# Shaping a nanobody against an Hpt domain

The target is an Hpt domain-containing protein from Noviherbaspirillum: MTPPPVYRCCQPGLLFDAVDRDAVIFLDLAQVFHQETIARFDDIVRASAAGAFADMGYEAHSLKGTVGAVGATGLVQLLRDIETAGLEQRRPCTAEQLAQLQQQLQAARDDMAAFVATLQQPD

The binder begins as this nanobody: QVQLVESGGGLVQAGGSLRLSCAASGYSFGLLEMGWFRQAPGKEREGVAAMNVLNGFKLYADSVKGRFTISRDKGKNTVYLQMDSLKPEDTATYYCAADRLGRSLRGYEHWGQGTQVTVSS

Predicted starting complex, target first:
Amino acid sequence: MTPPPVYRCCQPGLLFDAVDRDAVIFLDLAQVFHQETIARFDDIVRASAAGAFADMGYEAHSLKGTVGAVGATGLVQLLRDIETAGLEQRRPCTAEQLAQLQQQLQAARDDMAAFVATLQQPD
Amino acid sequence: QVQLVESGGGLVQAGGSLRLSCAASGYSFGLLEMGWFRQAPGKEREGVAAMNVLNGFKLYADSVKGRFTISRDKGKNTVYLQMDSLKPEDTATYYCAADRLGRSLRGYEHWGQGTQVTVSS
Repeated sequence: MTPPPVYRCCQPGLLFDAVDRDAVIFLDLAQVFHQETIARFDDIVRASAAGAFADMGYEAHSLKGTVGAVGATGLVQLLRDIETAGLEQRRPCTAEQLAQLQQQLQAARDDMAAFVATLQQPD
Repeated sequence: QVQLVESGGGLVQAGGSLRLSCAASGYSFGLLEMGWFRQAPGKEREGVAAMNVLNGFKLYADSVKGRFTISRDKGKNTVYLQMDSLKPEDTATYYCAADRLGRSLRGYEHWGQGTQVTVSS
């Protein structure tokens, strides 16, 4: 018996619905999601360490939009805080913020992968 | 293929307003991030405003905060830039750009041809 997927961080179905449940478009966007959540995290870490706080804030904004497309409300709030820290407060991320961001992004990627698996299963 | 068409540019006196439109067509990839960039002669292209067209999150360059407003229609096919309190420094070619899940300042994949905005003193 195959248990149903349990989504811990986001709701991939929201993005699927947003593309009219077109599996081809969704699979492409899922790959972009995977790539962007890794790349933007790395960019946030780099900008924070370099004191490039405007860049940090712009990267946080971009990633906030990406995770918002899949309903990751906890990630959206964390990234809003990082965006504000960069753009308004000119402060780096804390180590705790970065650890939480990394962990929740991985959980969101896992949720997306689980959903992709449901789209690729034969009858 | 995705096509982006800007409109609404023109000549305006300082303190005036313009509204730029960007219509997207050819939706083979689900465009979810759109933005406005500008380039003055002899200067580097700079980001002006961006939004995620699915959830409405917005970002503005400091130089235009409070004067420019990015928005979309409910059909999600058109993004606008309302430019108020225009200054001669806002003179530039304005470009619409779009990407699937956003790559703010990372080189968007799709670009319009640009529309000229000229602000006279």

The site is mostly helical. The nanobody's CDR2 loop lies near the target's His61, Gly65 and Ala69, while CDR3 reaches the hydrophobic Leu29, Val32 and Phe33 and the acidic Asp28, Glu36 and Glu59. Every structure and binding verdict here comes from computation, with no experiment behind it.

Numbering is sequential along each chain, rather than by an antibody scheme. Residues belong to the binder unless identified as the target's. Each variant is made from the running best and compared with it.

## Around the three binding loops

Is Leu54Phe together with Ser104Ala bad news for binding? Yes, the prediction is weaker binding, and the starting design stays. Leu54 in CDR2 rests against the target's Ala18 and Ala69, while Ser104 in CDR3 only grazes the site. The variant cannot be placed reliably, so neither change can be singled out.

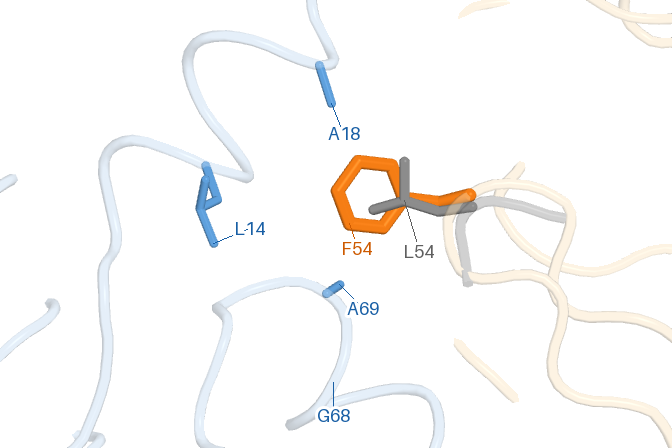
Leu54Phe near the target's Ala18 and Ala69, with the old side chain gray, the new one orange and target residues blue. The close-ups each come from a single predicted structure, whose polar contacts are dashed; the discussion ignores those that don't recur across predictions.

What would you expect from Phe29Arg? Expect stronger binding, and this variant becomes the running best. In CDR1, Phe29 hardly reaches the target's Ile25, whereas the long arginine settles against it. A positive charge may also suit this acidic neighborhood.

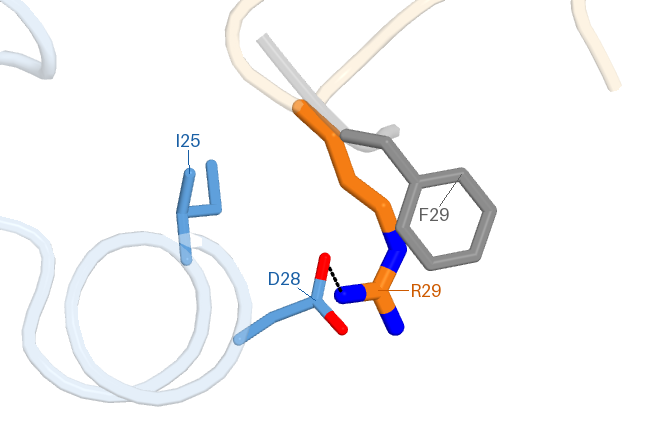
Phe29Arg beside the target's Ile25 and Asp28.

Is binding with Ser104Ala alone stronger or weaker? Neither: it is predicted to be about equal, and the change is not kept. Serine leans on the target's Ser62, and alanine touches both that residue and the target's His61. The hydroxyl seems dispensable.

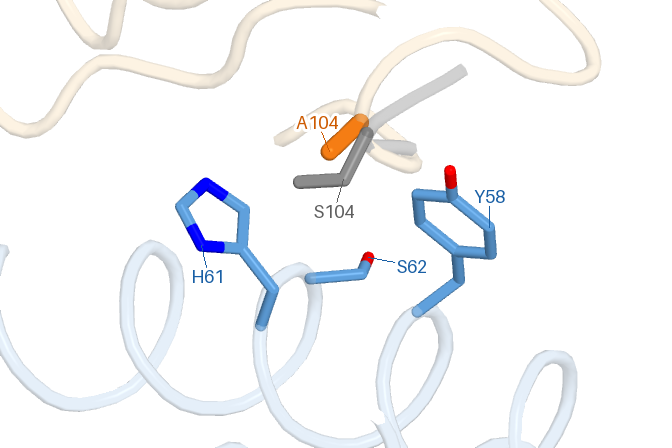
Ser104Ala with the target's Tyr58, His61 and Ser62.

Does Gly102Ile leave binding intact? No, predicted binding is far weaker, and the change is dropped. Gly102 in CDR3 hydrogen-bonds through its backbone to the target's Ser62, and with isoleucine no dependable placement emerges. The loop probably runs too close to the helix for a bulky, branched side chain.

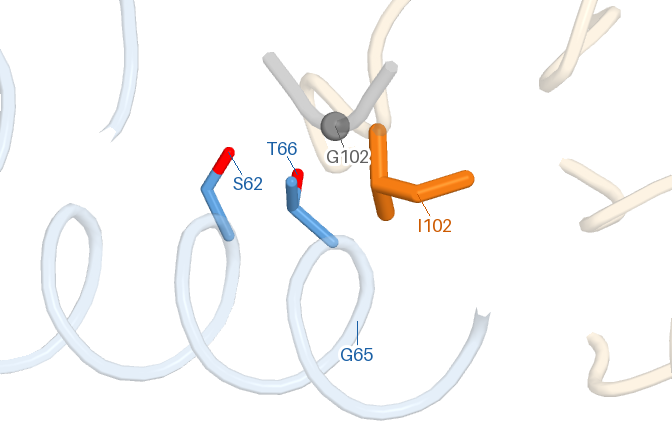
Gly102Ile against the target's Ser62, Gly65 and Thr66.

Does Leu54Phe alone undermine the running best? Yes, it weakens modelled binding and is set aside. Phenylalanine meets the target's Ala18 and Ala69 just as leucine does, but Arg29 loses touch with the target's Ile25. The larger ring may nudge the binder without gaining anything.

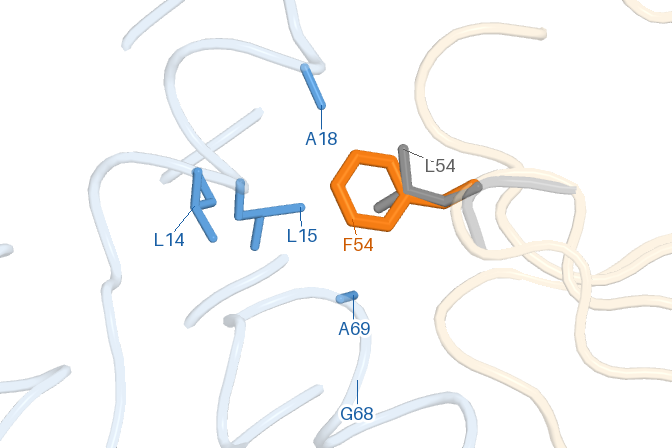
Leu54Phe among the target's Leu14, Leu15, Ala18 and Ala69.

True or false: Arg29Asn with Gly102Leu would outperform the running best. False, it is predicted to bind far more weakly, and neither change is kept. Arg29's contact with the target's Ile25 and Gly102's bond to the target's Ser62 give way to an uncertain complex. Crowding at 102 would echo the isoleucine result, though shortening residue 29 may contribute.

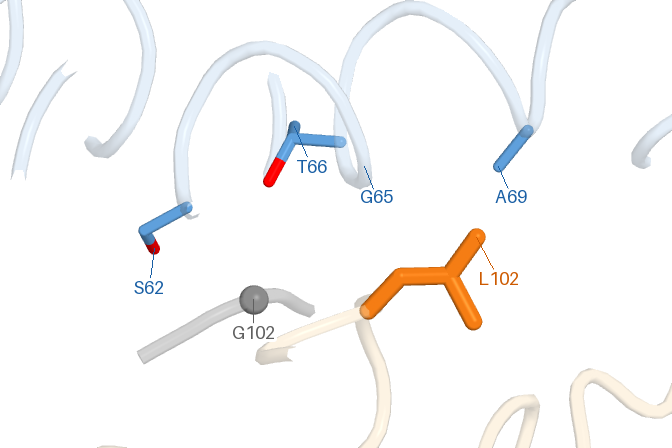
Gly102Leu next to the target's Ser62, Gly65, Thr66 and Ala69.

## Charges and hydrophobic surfaces in CDR2 and CDR3

Would Phe57His, Arg100Asp and Arg106Trp together spell trouble? Yes, computed binding falls steeply, with no trustworthy placement, and all are discarded. Phe57 in CDR2 lies against the target's Lys64, Gly65 and Val76, while Arg100 and Arg106 form salt bridges with the target's Asp28 and Glu59. Removing both positive charges and putting an acid opposite an acid is a plausible cause.

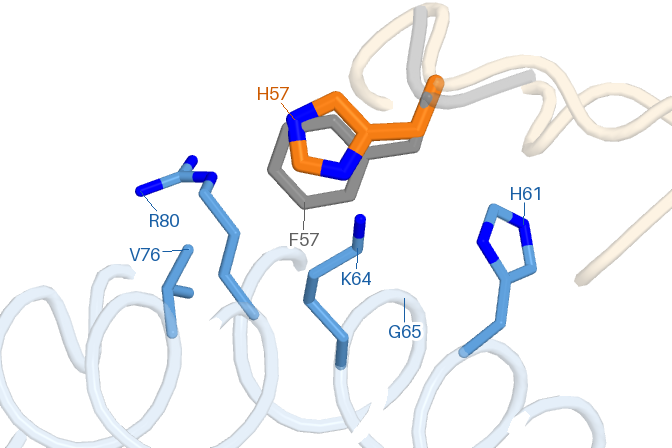
Phe57His, overlaid on the earlier design's pose, near the target's Lys64, Gly65 and Val76.

What should happen with Leu54Phe, Leu59Val and Leu101Asp combined? Expect much weaker binding, so the running best stands. Besides Leu54's contacts, this puts at stake Leu59 against the target's Tyr58 and His61, and Leu101 against the target's Val32 and Thr66. The variant finds no convincing position. Burying aspartate on a hydrophobic surface is likely costly, but its share cannot be separated out.

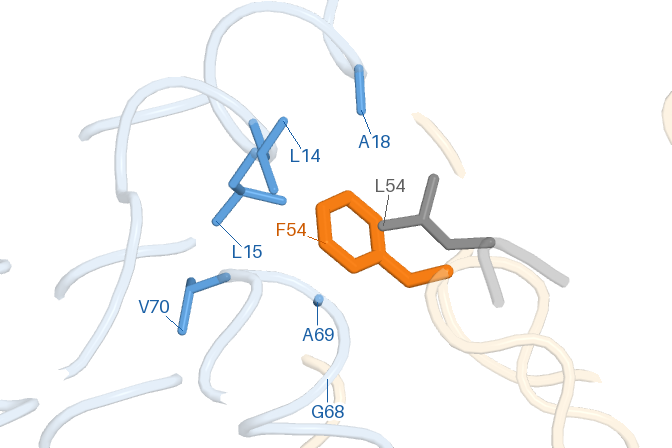
Leu54Phe, overlaid on the earlier design's pose, near the target's Ala18, Ala69 and Val70.

Stronger or weaker: which word fits Leu101Phe with Leu105Phe? Stronger, by prediction, and both enter the running best. Phe101 keeps leucine's contacts with the target's Val32 and Thr66 and extends to its Leu29 and Phe33. Phe105 brushes the target's Tyr58, where leucine had no lasting contact, and Ser104 now leans on that tyrosine and hydrogen-bonds to its backbone. Better filling of the hydrophobic patch is a reasonable reading, though the changes are only tested together.

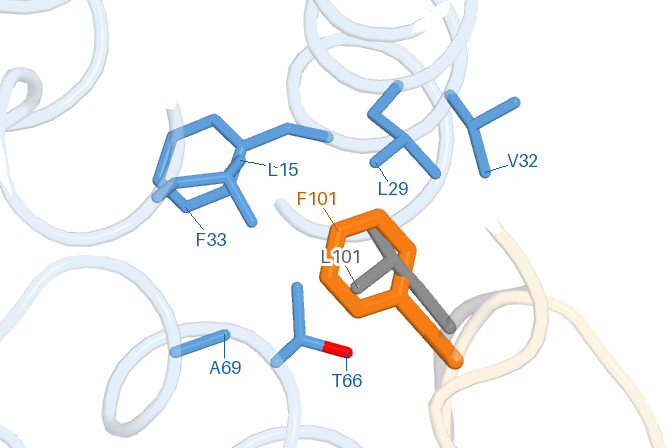
Leu101Phe among the target's Leu29, Val32, Phe33 and Thr66.

Does binding survive Leu59Asp with Arg103Ala unharmed? No, it is predicted to be badly impaired, and the pair is dropped. Leu59 covers the target's Tyr58 and His61, and Arg103 pairs with the target's Glu36 despite its positive Arg40 nearby. The variant's placement is unreliable, perhaps because it gives up both a hydrophobic contact and a salt bridge.

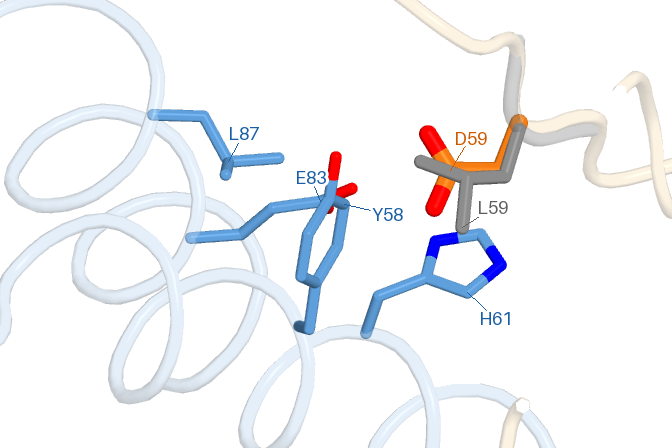
Leu59Asp, overlaid on the earlier design's pose, near the target's Tyr58, His61 and Glu83.

With Phe101 and Phe105 in place, does Leu54Phe undercut the running best? Yes, modelled binding is weaker, and leucine stays. The ring again reaches only the target's Ala18 and Ala69, while Ser104 and Arg106 stop nestling against the target's Ser62 and Glu59. Extra bulk here seems to be paid for elsewhere.

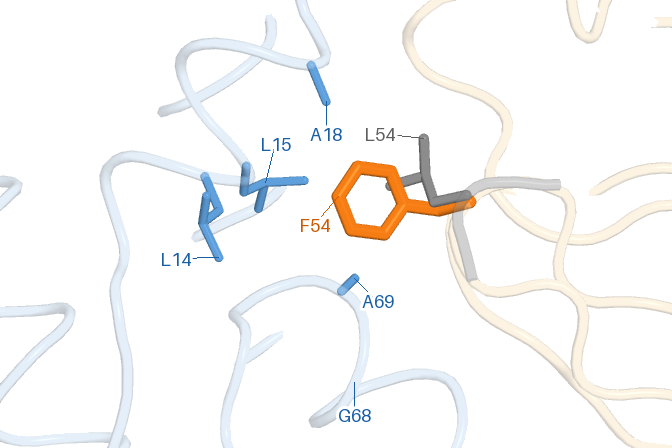
Leu54Phe beside the target's Leu15, Ala18, Gly68 and Ala69.

## Along the target's Tyr58, His61 and Ser62

True or false: Glu33Gly, Gly102Ser and Ser104Ala together would beat the running best. True, predicted binding improves, and all three are carried forward. Residue 33 in CDR1 has no persistent target contact in either form. Ser102 only skims the target's His61 and Ser62, giving up glycine's backbone bond. Ala104 loses serine's bond to the target's Tyr58 but stays against it, and its backbone bonds to the target's Ser62.

Elsewhere, Arg29 gains a hydrogen bond to the backbone of the target's Val19, while Arg106 loosens from the target's Glu59. These trades do not clearly explain the gain, but they show that position 102 can accept a small side chain.

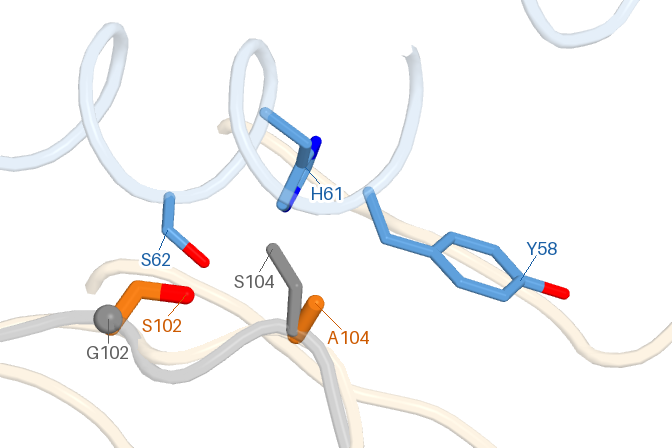
Ser104Ala and Gly102Ser alongside the target's Tyr58, His61 and Ser62.

Are Leu59Asp, Ser102Asn and Arg106Phe bad news as a group? Yes, predicted binding drops sharply, and none is kept. Asp59 abandons the target's Tyr58 and His61, and Asn102 merely grazes its Ser62 and Gly65. Phe106 lies against the target's Tyr58 and Glu59, the latter of which arginine only brushed. But the binder shifts, and Asn52 and Phe57 lose their hold on the target. New contacts in CDR3 apparently cannot make up for a loosened CDR2.

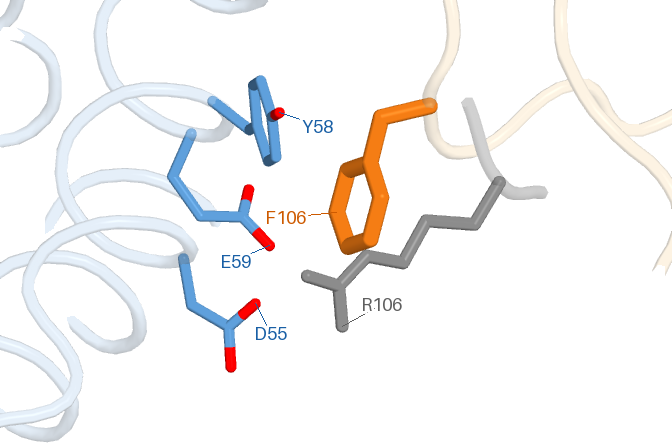
Arg106Phe near the target's Asp55, Tyr58 and Glu59.

What would Arg103Thr with Phe105Gln do? Expect far weaker binding, leaving the running best as it is. Thr103 hydrogen-bonds to the target's His61 but forfeits arginine's salt bridge with its Glu36 and backbone bond to its Ser62. Gln105 lets go of the target's Tyr58, and Ala104 loses contacts too. A new polar contact seems a poor exchange for a charge pair and an aromatic surface.

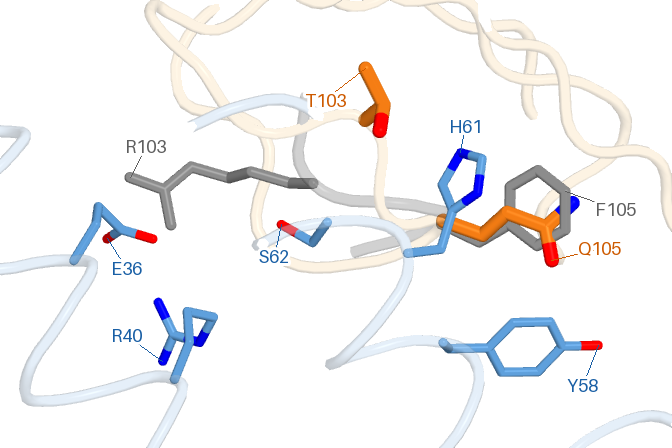
Arg103Thr and Phe105Gln with the target's Glu36, Tyr58, His61 and Ser62.

## The flanks of the site

Does Gly30Ser make binding stronger or weaker? Neither, in the prediction, so glycine stays. Both residues at this CDR1 position only skim the target's Ile25 and Leu29, which suggests that little depends on this small difference.

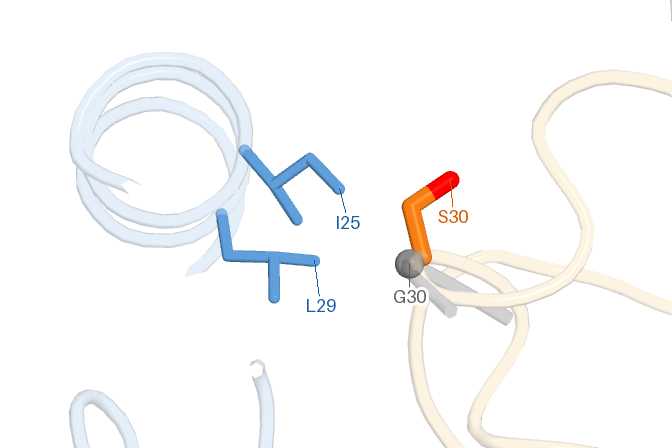
Gly30Ser near the target's Ile25 and Leu29.

Does Phe57Glu leave binding intact? Yes, and it greatly improves predicted binding, giving a new running best. Phenylalanine rests on the target's Lys64 and Val76, whereas glutamate forms a salt bridge with that lysine and lies against the target's His61. The charge pair probably outweighs the nearness of the target's acidic Glu83, along with Asn52's lost bond to the target's Gly65 and Leu54's lost contact with its Ala18. Arg100 and Ala104 also gain contacts.

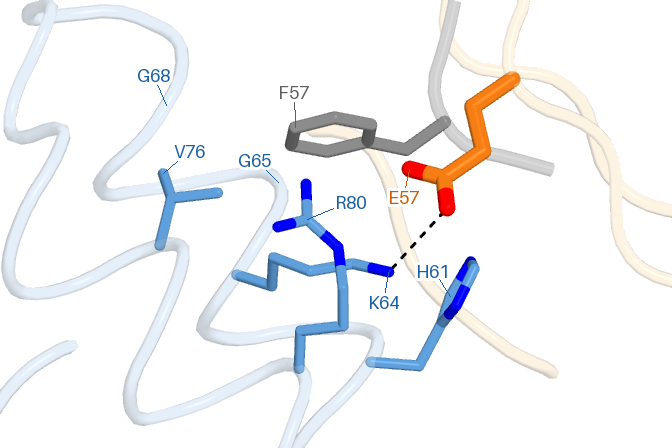
Phe57Glu beside the target's His61, Lys64 and Val76.

Do Leu32Ile, Arg100Tyr and Arg106Tyr together undermine the running best? Yes, computed binding is much weaker, and they are discarded. Residue 32 in CDR1 makes only glancing contact either way. Tyr100 still touches the target's Leu29 but loses its Val32 and the salt bridge to its Asp28. Tyr106 rests on the target's Tyr58 in place of arginine's salt bridges with its Asp55 and Glu59. Neutral rings seem poor partners for these acids.

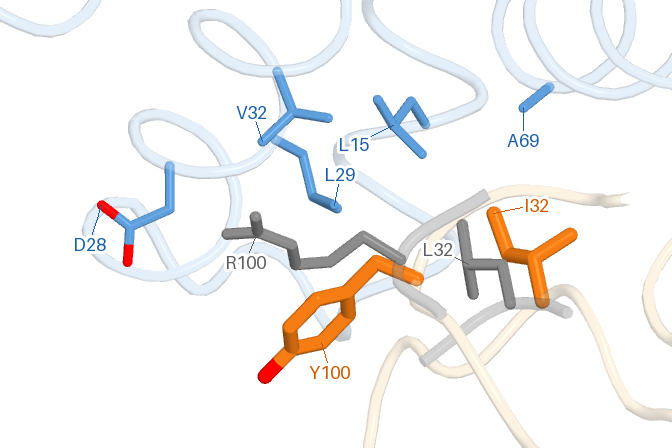
Arg100Tyr and Leu32Ile near the target's Leu15, Asp28, Leu29 and Val32.

## What the target asks of a binder

The best design overall carries Phe29Arg, Glu33Gly, Phe57Glu, Leu101Phe, Gly102Ser, Ser104Ala and Leu105Phe. It is predicted to bind far better than the start, with a confidently modelled interface.

Its sequence is: QVQLVESGGGLVQAGGSLRLSCAASGYSRGLLGMGWFRQAPGKEREGVAAMNVLNGEKLYADSVKGRFTISRDKGKNTVYLQMDSLKPEDTATYYCAADRFSRAFRGYEHWGQGTQVTVSS

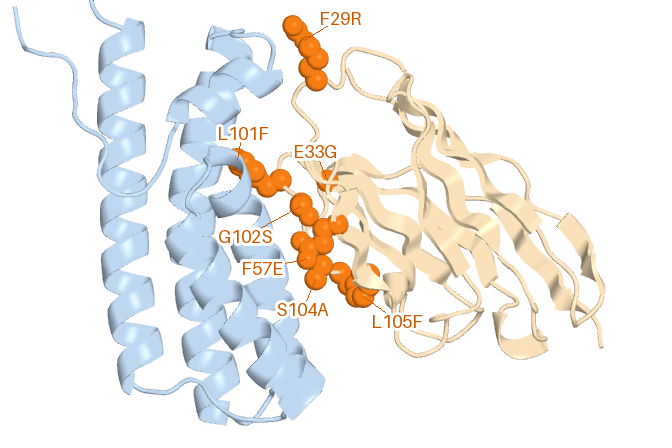
The whole final complex, with the target pale blue, the binder pale orange and side chains that differ from the start as orange spheres.

The predictions favor matching the target's charges. Glu57 faces the target's Lys64, and Arg29 pairs in the final model with its Asp20 and Asp22. Arg100, Arg103 and Arg106 meet the target's Asp28, Glu36 and Asp55/Glu59 pair, respectively, although these three arginines are only ever replaced alongside other changes.

The predictions also favor hydrophobic side chains sized to their sites: phenylalanine at 101 on the patch around the target's Leu29, Val32 and Phe33, Leu59 and Phe105 against its Tyr58, and leucine at 54 beside its Ala69. Small residues suit 102 and 104, close to the target's Ser62. They argue against phenylalanine at 54 and bulk at 102 and, on the evidence of combined changes, against aspartate at 59 or 101 and giving up the CDR3 arginines.